# A nanobody against a DUF1330 domain-containing protein

An arginine stands out on one strand of this site, a positive charge beside aliphatic and aromatic side chains from the neighbouring strands and helices. The target is a DUF1330 domain-containing protein from Rhodospirillales, and the binder is a nanobody.

Target sequence: MAAYVIYNLTELVDEKAMGDYVQKFNAMFGKYDGKVLAIAPDFDVLEGDWNAERVVIIEFADMHALKRWHDADEYHPLIKLRQSAARGDMIALTGLG

Starting nanobody: EVQLVESGGGLVQAGESLRLSCAASGSILFIYSMGWYRQPPGKQREGVAAIYADGSTKYAESVKGRFAISKANAKNTVYLQMNSLRPEDTAVYYCKVDGLWMDYWGQGTQVTVSS

Computed backbone of the complex, before any changes:
């Protein structure tokens, strides 16, 4: 069953640090077989209050594949770098398929 | 570091055309959209045109039918063809690229349209 990362960026705090994160993310992400499904710096709020500047959705083959990326030793320092650069929340969920 | 570099600005007479280009100096792996904004003298920056990953486009009402946005995906390059220029099109034109984690902005290129 496919698994999904949903990232909700609420505030970019350090643009230089985010740039550094992006370069390092781009260098490592290709081996984890994630598929970027949506990048939403522009989205419609249909109901309620949605406090975000950007929403990202990434699909993986299953939760094991997703956690292989997120829990990778090489990714851990990038998590810290991303969190220093931006406020946000990231969740993982399993789809129905 | 990724930098966006605009080119093609300049001084032209009303009714003439210009073609702006914007190229990334580094790799931007995941792109949501590419676009152009402009800041007229003494005014706030405003959207001009955007092109999305699926090839769809949006234009400000004031430029529809005169301006055309296009992209070269292999080079992460976006173009703005500006036809039938008017003095009110005078502005600094900025390229923007919306990436996976952040947006990128160019430094701007001046377009001046004399009457």
């Amino acid at each position: 069953m496919a698994a999904y990362v949903i990232y909700n960026l609420t505030e970019l705090v350090d643009e230089k640090a985010m740039g550094d994160y992006v370069q390092k993310f781009n260098a490592m992400f290709g081996k984890y077989d994630g598929k970027v499904l949506a990048i939403a710096p522009d989205f419609d709020v249909l109901e309620g209050d949605w406090n975000a500047e950007r929403v990202v959705i990434i699909e993986f083959a299953d939760m094991h594949a997703l956690k292989r990326w997120h829990d990778a030793d090489e990714y851990h320092p990038l998590i810290k770098l991303r969190q220093s650069a931006a406020r946000g929340d990231m969740i993982a969920l399993t789809g129905l398929g | 570091e990724v930098q966006l570099v605009e080119s093609g600005g300049g001084l032209v007479q009303a009714g003439e055309s210009l073609r702006l280009s914007c190229a990334a100096s580094g790799s931007i792996l995941f792109i949501y959209s590419m676009g152009w904004y402009r800041q007229p003298p003494g005014k706030q920056r405003e959207g001009v045109a955007a092109i999305y990953a699926d090839g769809s486009t949006k234009y400000a009402e004031s430029v529809k039918g005169r301006f055309a946005i296009s992209k070269a995906n292999a080079k992460n390059t976006v173009y703005l063809q500006m036809n039938s220029l008017r003095p009110e099109d005078t502005a600094v034109y900025y390229c923007k690229v919306d990436g996976l984690w952040m947006d990128y902005w160019g430094q701007g290129t001046q377009v001046t349209v004399s009457s």

Numbering runs sequentially along each chain, with no antibody scheme. All structures and effects come from comparing computed models of the complex; nothing is measured.

The arginine is target R54. The nanobody meets the site with CDR1, where substitutions fall at positions 27 to 32, and CDR3, where they fall at 99 to 103. Each mutant is built on the running best and compared with it.

## G99E

Binder G99 hydrogen-bonds to target R54 through its backbone. In the G99E variant, the predicted interaction is strengthened, and this becomes the running best. Glutamate keeps that bond and adds one to target N26, while binder S27 gains backbone bonds to target Q23 and N26. The new side chain may help seat both loops against the helix.

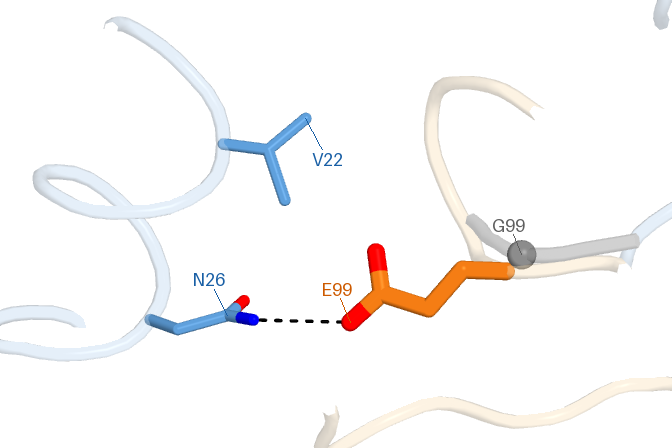
G99E with target V22 and N26, showing the old side chain in gray, the new in orange and target residues in blue. Only one of the repeated predictions is pictured each time, with dashes for its possible hydrogen bonds; some don't hold up in repeat predictions, and the text doesn't count them.

## F30L and E99D

Binder F30 lies against target F25, N26, F29 and V36, and E99 bonds to N26 and R54. Introduced together, F30L and E99D impair predicted binding and are dropped. Leucine only grazes V36, and aspartate loses N26. Both are probably too short, though their effects cannot be separated.

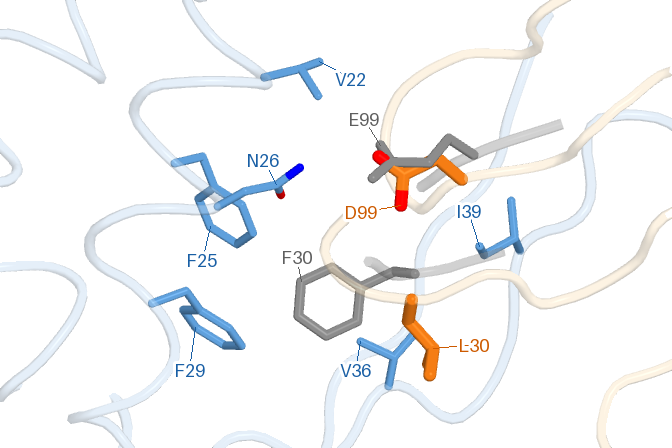
F30L and E99D with target F25, N26, F29 and V36.

## S27R and I31V

Binder S27 makes backbone bonds to target Q23 and N26, while I31 brushes I39. Swapped in, S27R and I31V leave modelled binding about the same, so the running best stands. Valine still brushes I39. The bonds from position 27 to Q23 and from E99 to N26 go, but binder D98 gains a salt bridge to R54 and E99 meets V22, perhaps in compensation.

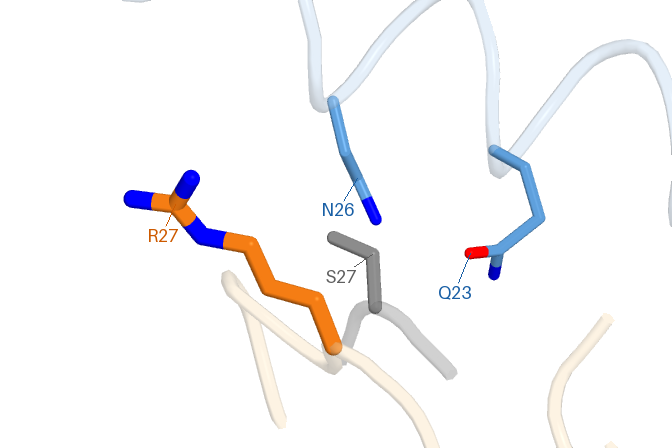
S27R with target Q23 and N26.

## Y32N and L100F

Binder Y32 rests on target I39 and P41, and L100 sits among F25, V36, I39 and V56. In the Y32N and L100F variant, the predicted interaction is greatly weakened, and neither is kept. Asparagine bonds to the I39 backbone but leaves P41. Phenylalanine reaches target I58, yet binder F30 slips off V36, so the rigid ring may crowd its neighbours.

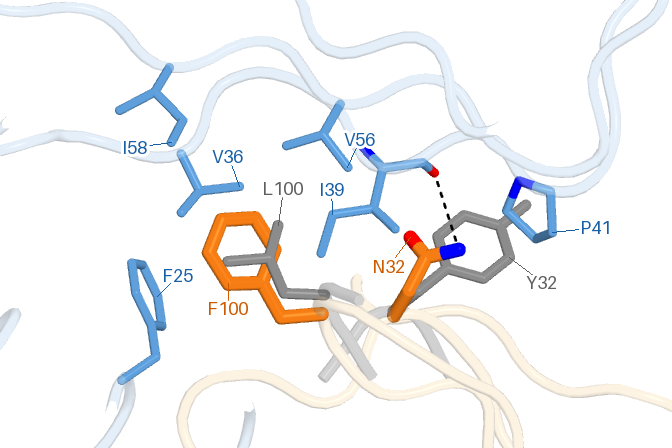
Y32N and L100F with target F25, V36, I39, P41, V56 and I58.

## I28L and L100M

Binder I28 grazes target N26, and L100 occupies the hydrophobic patch around V36 and V56. Introduced together, I28L and L100M improve predicted binding, and both are carried forward. Position 28 stays marginal, while methionine keeps leucine's partners and adds I58. A flexible chain plausibly gains this reach more comfortably than a ring, although I28L may contribute.

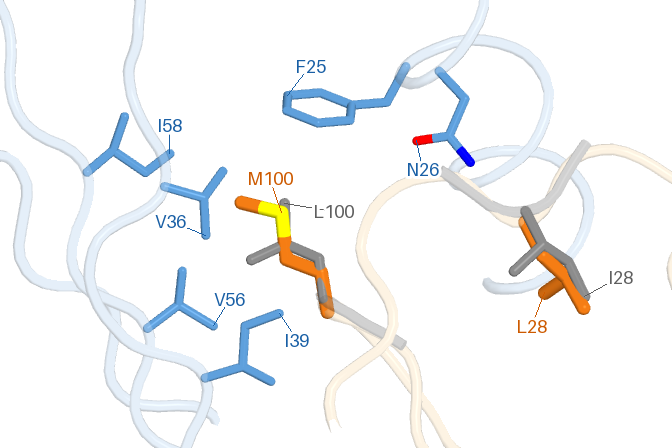
I28L and L100M with target F25, N26, V36, I39, V56 and I58.

## Y32I and W101Y

Binder Y32 covers target I39 and P41, while W101 nestles among Y7, Y21, V22, F25 and R82. Swapped into the running best, Y32I and W101Y severely impair modelled binding and are discarded. The complex is too uncertain to read contacts from. Losing the broad indole is a plausible cause, but so is losing the ring at 32.

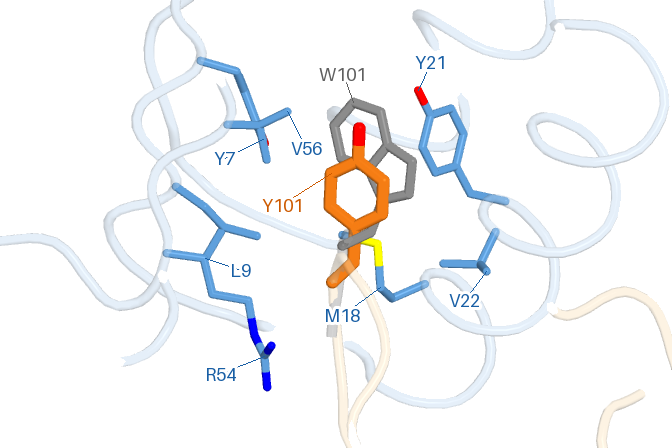
W101Y with target Y7, Y21, V22 and R54.

## F30A

Binder F30 spans target F25, N26, F29 and V36. In the F30A variant, the predicted interaction is much weakened, so phenylalanine stays. Alanine retains only V36. Binder L29 picks up F25 and F29, but apparently cannot replace a ring lying against those aromatics.

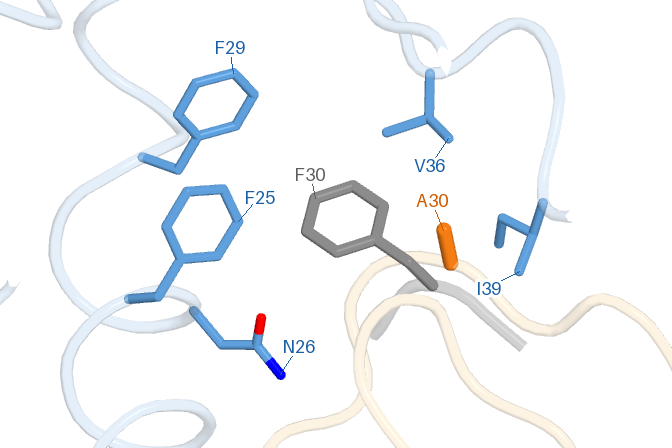
F30A with target F25, N26, F29 and V36.

## F30I and E99L

Binder F30 contacts the target's F25 and F29 rings, and the E99 side chain bonds to N26. When introduced, F30I and E99L sharply impair predicted binding and are set aside. Isoleucine touches only V36 and I39, and leucine keeps just the backbone bond to R54. Hydrophobicity alone seems insufficient for this pair of positions.

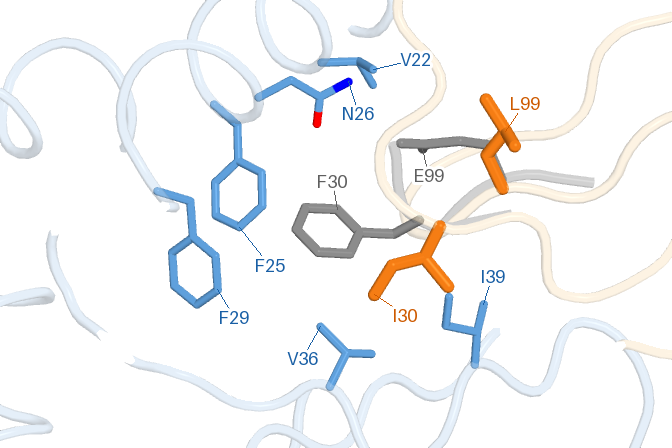
F30I and E99L with target F25, N26, F29, V36 and I39.

## I31L and Y32L

Binder I31 skims target I39, and Y32 lies over I39 and P41. Swapped in, I31L and Y32L impair computed binding and are not retained. L31 makes no lasting contact, while L32 keeps both partners. The contacts explain little, though a flat ring may fit the proline better than leucine does.

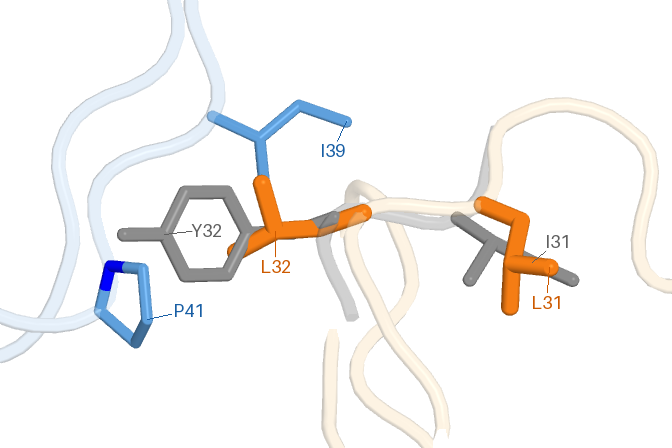
I31L and Y32L with target I39 and P41.

## L28F

Binder L28 has only a glancing contact with target N26. In the L28F variant, the predicted interaction is greatly weakened, and leucine stays. Phenylalanine is equally peripheral, and binder S27 loses a hydrogen bond to N26. That hardly explains so large a drop; the bulk may disturb the shape of CDR1.

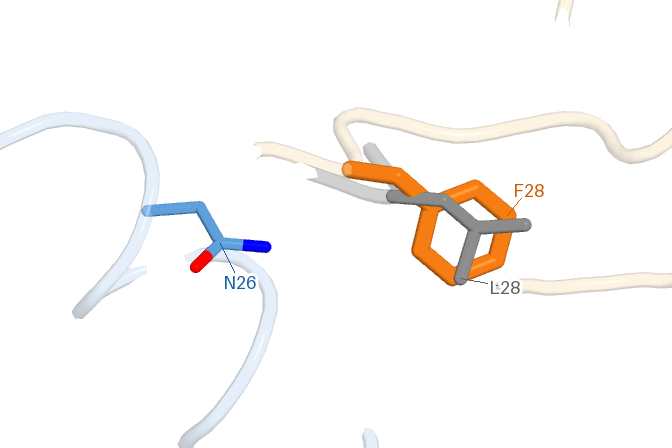
L28F with target N26.

## E99R

Binder E99 bonds to target N26 and, through its backbone, to R54. When introduced, E99R severely impairs predicted binding and is dropped. The backbone bond survives, but both position 99 and binder S27 lose their bonds to N26, and S27 also loses Q23. A long cation near R54 may be repelled and unsettle CDR1.

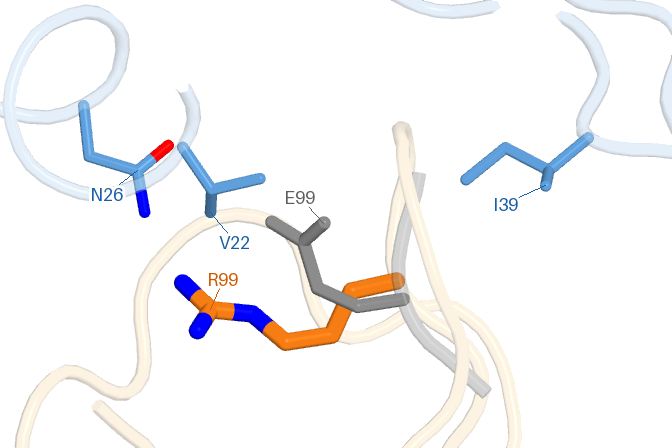
E99R with target V22, N26 and I39.

## L29S

Binder L29 leans on target N26. Swapped into the running best, L29S impairs modelled binding and is not kept. Serine still touches N26, but binder S27 loses a hydrogen bond to it. The larger leucine may steady this stretch of loop.

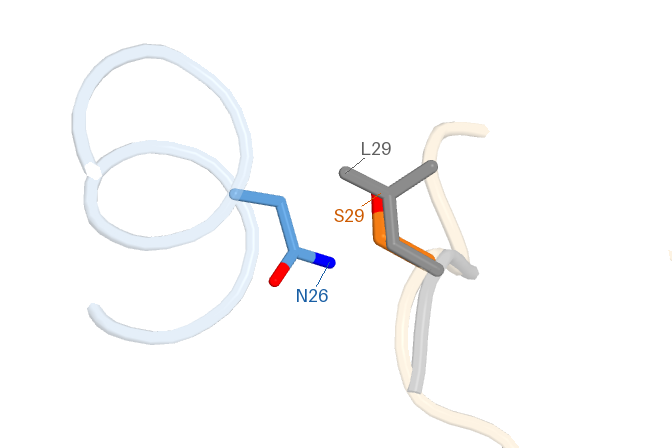
L29S with target N26.

## W101Y and M102Y

Binder W101 fills the pocket around target Y7, Y21 and F25, and M102 contacts helical E15 and M18. In the W101Y and M102Y variant, the predicted interaction is greatly weakened, and both are discarded. Again no reliable arrangement emerges. W101Y is common to both unresolved mutants, which casts suspicion on it without isolating it.

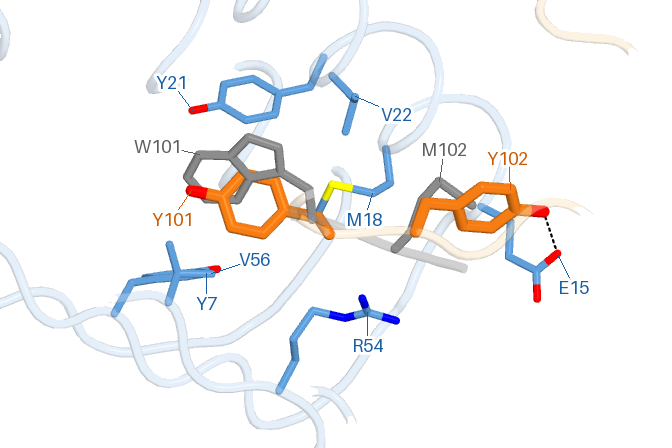
W101Y and M102Y with target Y7, E15, M18, Y21 and V22.

## Y32H and D103T

Binder Y32 sits on target I39 and P41, while D103, initially salt-bridged to R54, now only grazes it. Introduced together, Y32H and D103T improve predicted binding and join the running best. Histidine keeps both contacts with a smaller ring, and threonine hydrogen-bonds to R54. In this design binder D98 salt-bridges to R54, so a neutral partner at 103 may suffice. Either substitution could account for the gain.

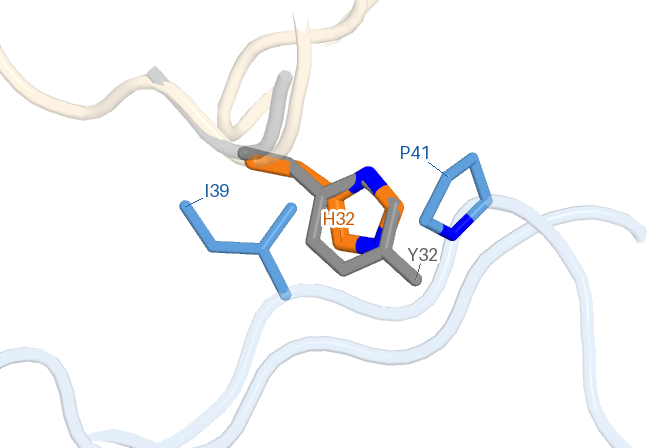
Y32H with target I39 and P41.

## W101R and T103W

Binder W101 occupies its aromatic pocket and makes a backbone bond to target R54, which T103 also hydrogen-bonds. Swapped in, W101R and T103W severely impair computed binding and are dropped. The model cannot place the nanobody with any certainty. Charge in a largely nonpolar pocket and bulk beside R54 are both plausible causes.

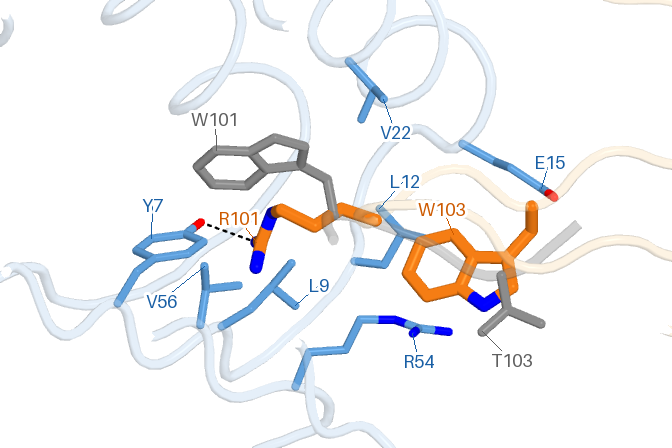
W101R and T103W with target Y7, V22, R54 and V56.

## L28F and W101F

Binder L28 brushes target N26, and W101 reaches Y7, Y21, V22, F25, R54 and R82. In the L28F and W101F variant, the predicted interaction is much weakened, and neither is retained. F28 stays peripheral. F101 holds the pocket and adds M18, but loses R82 and the bond to R54. Since L28F alone was very costly, the smaller ring's share is unclear.

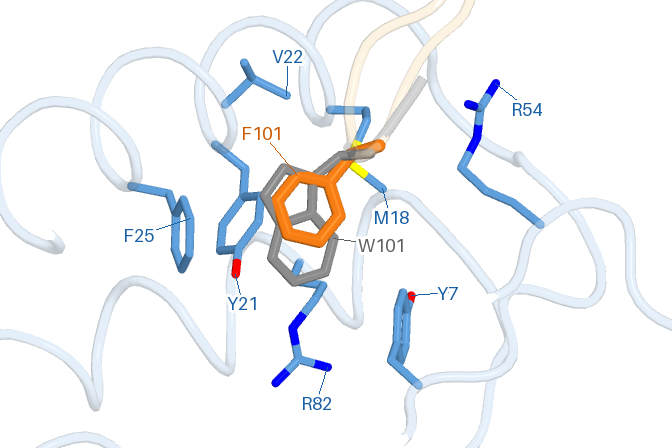
W101F with target Y7, M18, Y21, V22, F25, R54 and R82.

## L29S and M100L

Binder L29 touches target N26, and M100 extends across the hydrophobic patch to I58. When introduced, L29S and M100L impair predicted binding and are set aside. Serine keeps N26, leucine falls short of I58, and the salt bridge from binder D98 to R54 disappears. L29S was unfavorable by itself, so this says little about methionine.

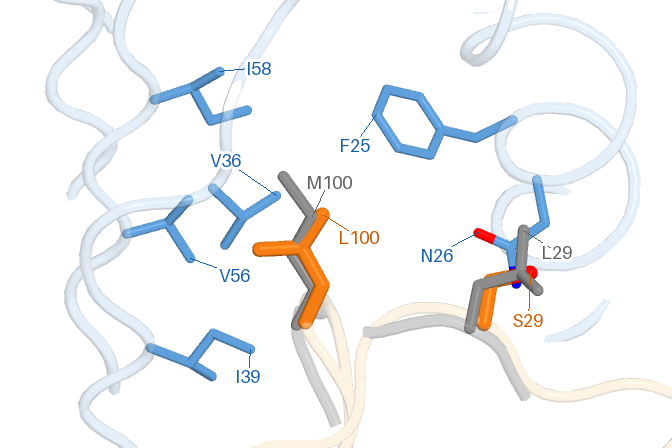
L29S and M100L with target F25, N26, V36, V56 and I58.

## L29V and M100L

The same binder residues, L29 on target N26 and M100 reaching I58, change again. Swapped in, L29V and M100L impair modelled binding, leaving the running best unchanged. Valine keeps N26, but I58 and the D98 salt bridge are again lost. This is consistent with methionine's reach mattering, though valine may share the cost.

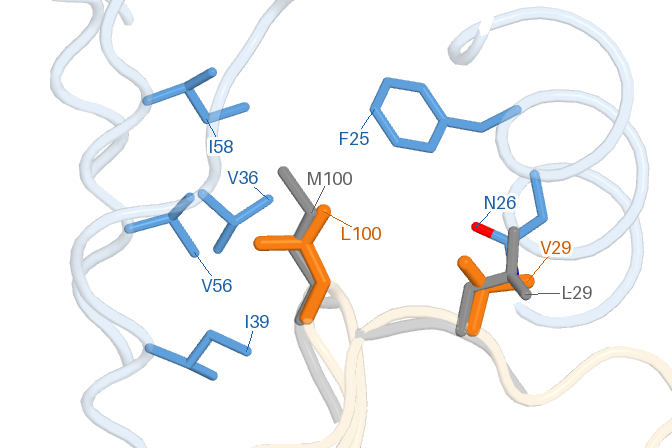
L29V and M100L with target F25, N26, V36, V56 and I58.

## H32V

Binder H32 lies against target I39 and P41. In the H32V variant, the predicted interaction is greatly weakened, so histidine stays. Valine loses P41, and binder S27, D98 and E99 lose contacts with N26, R54 and V22 respectively. A ring against the proline may help position both loops.

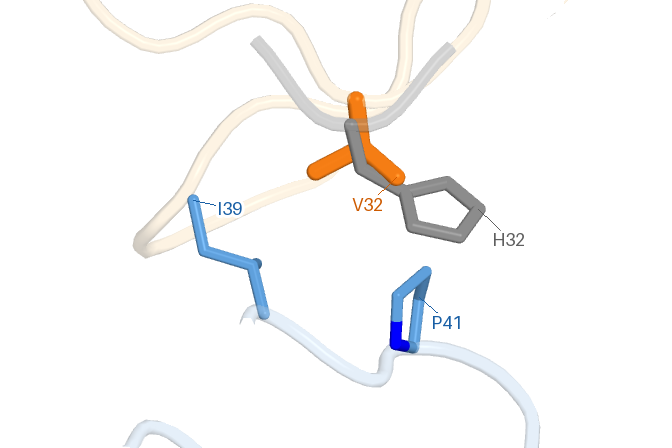
H32V with target I39 and P41.

## What this target wants from a binder

The best design overall carries I28L, Y32H, G99E, L100M and D103T. Its modelled interface is confident, and it is predicted to bind far better than the start.

Final nanobody: EVQLVESGGGLVQAGESLRLSCAASGSLLFIHSMGWYRQPPGKQREGVAAIYADGSTKYAESVKGRFAISKANAKNTVYLQMNSLRPEDTAVYYCKVDEMWMTYWGQGTQVTVSS

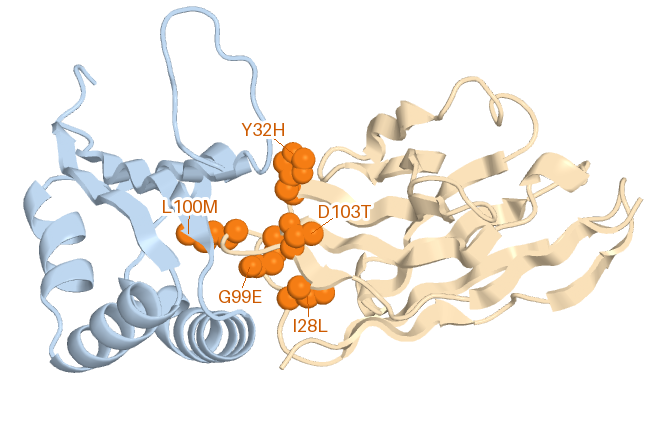
The final complex, with the target in pale blue, the binder in pale orange and side chains that differ from the start as orange spheres.

The predictions favor a hydrophobic core built from three binder residues. F30 supplies a ring against target F25 and F29, M100 a flexible chain reaching across V36, I39 and V56 to I58, and W101 a broad indole among Y7, Y21, V22, F25 and R82. The case for F30 is the most direct, since positions 100 and 101 never change alone. At the edges, they favor histidine or tyrosine at binder 32 over target I39 and P41, and leucine at 29 against N26.

Around the core, the favored contacts are polar. Target R54 takes a salt bridge from binder D98, a hydrogen bond from T103 and backbone bonds from E99 and W101, while binder S27 bonds to target Q23 and N26. Glutamate is preferred at 99, although it finishes against V22 without its earlier bond to N26.

The predictions argue against shrinking binder positions 29, 30 or 32, placing arginine at 99 and, more tentatively, replacing W101. They also disfavor phenylalanine at 28, even though that position scarcely meets the target.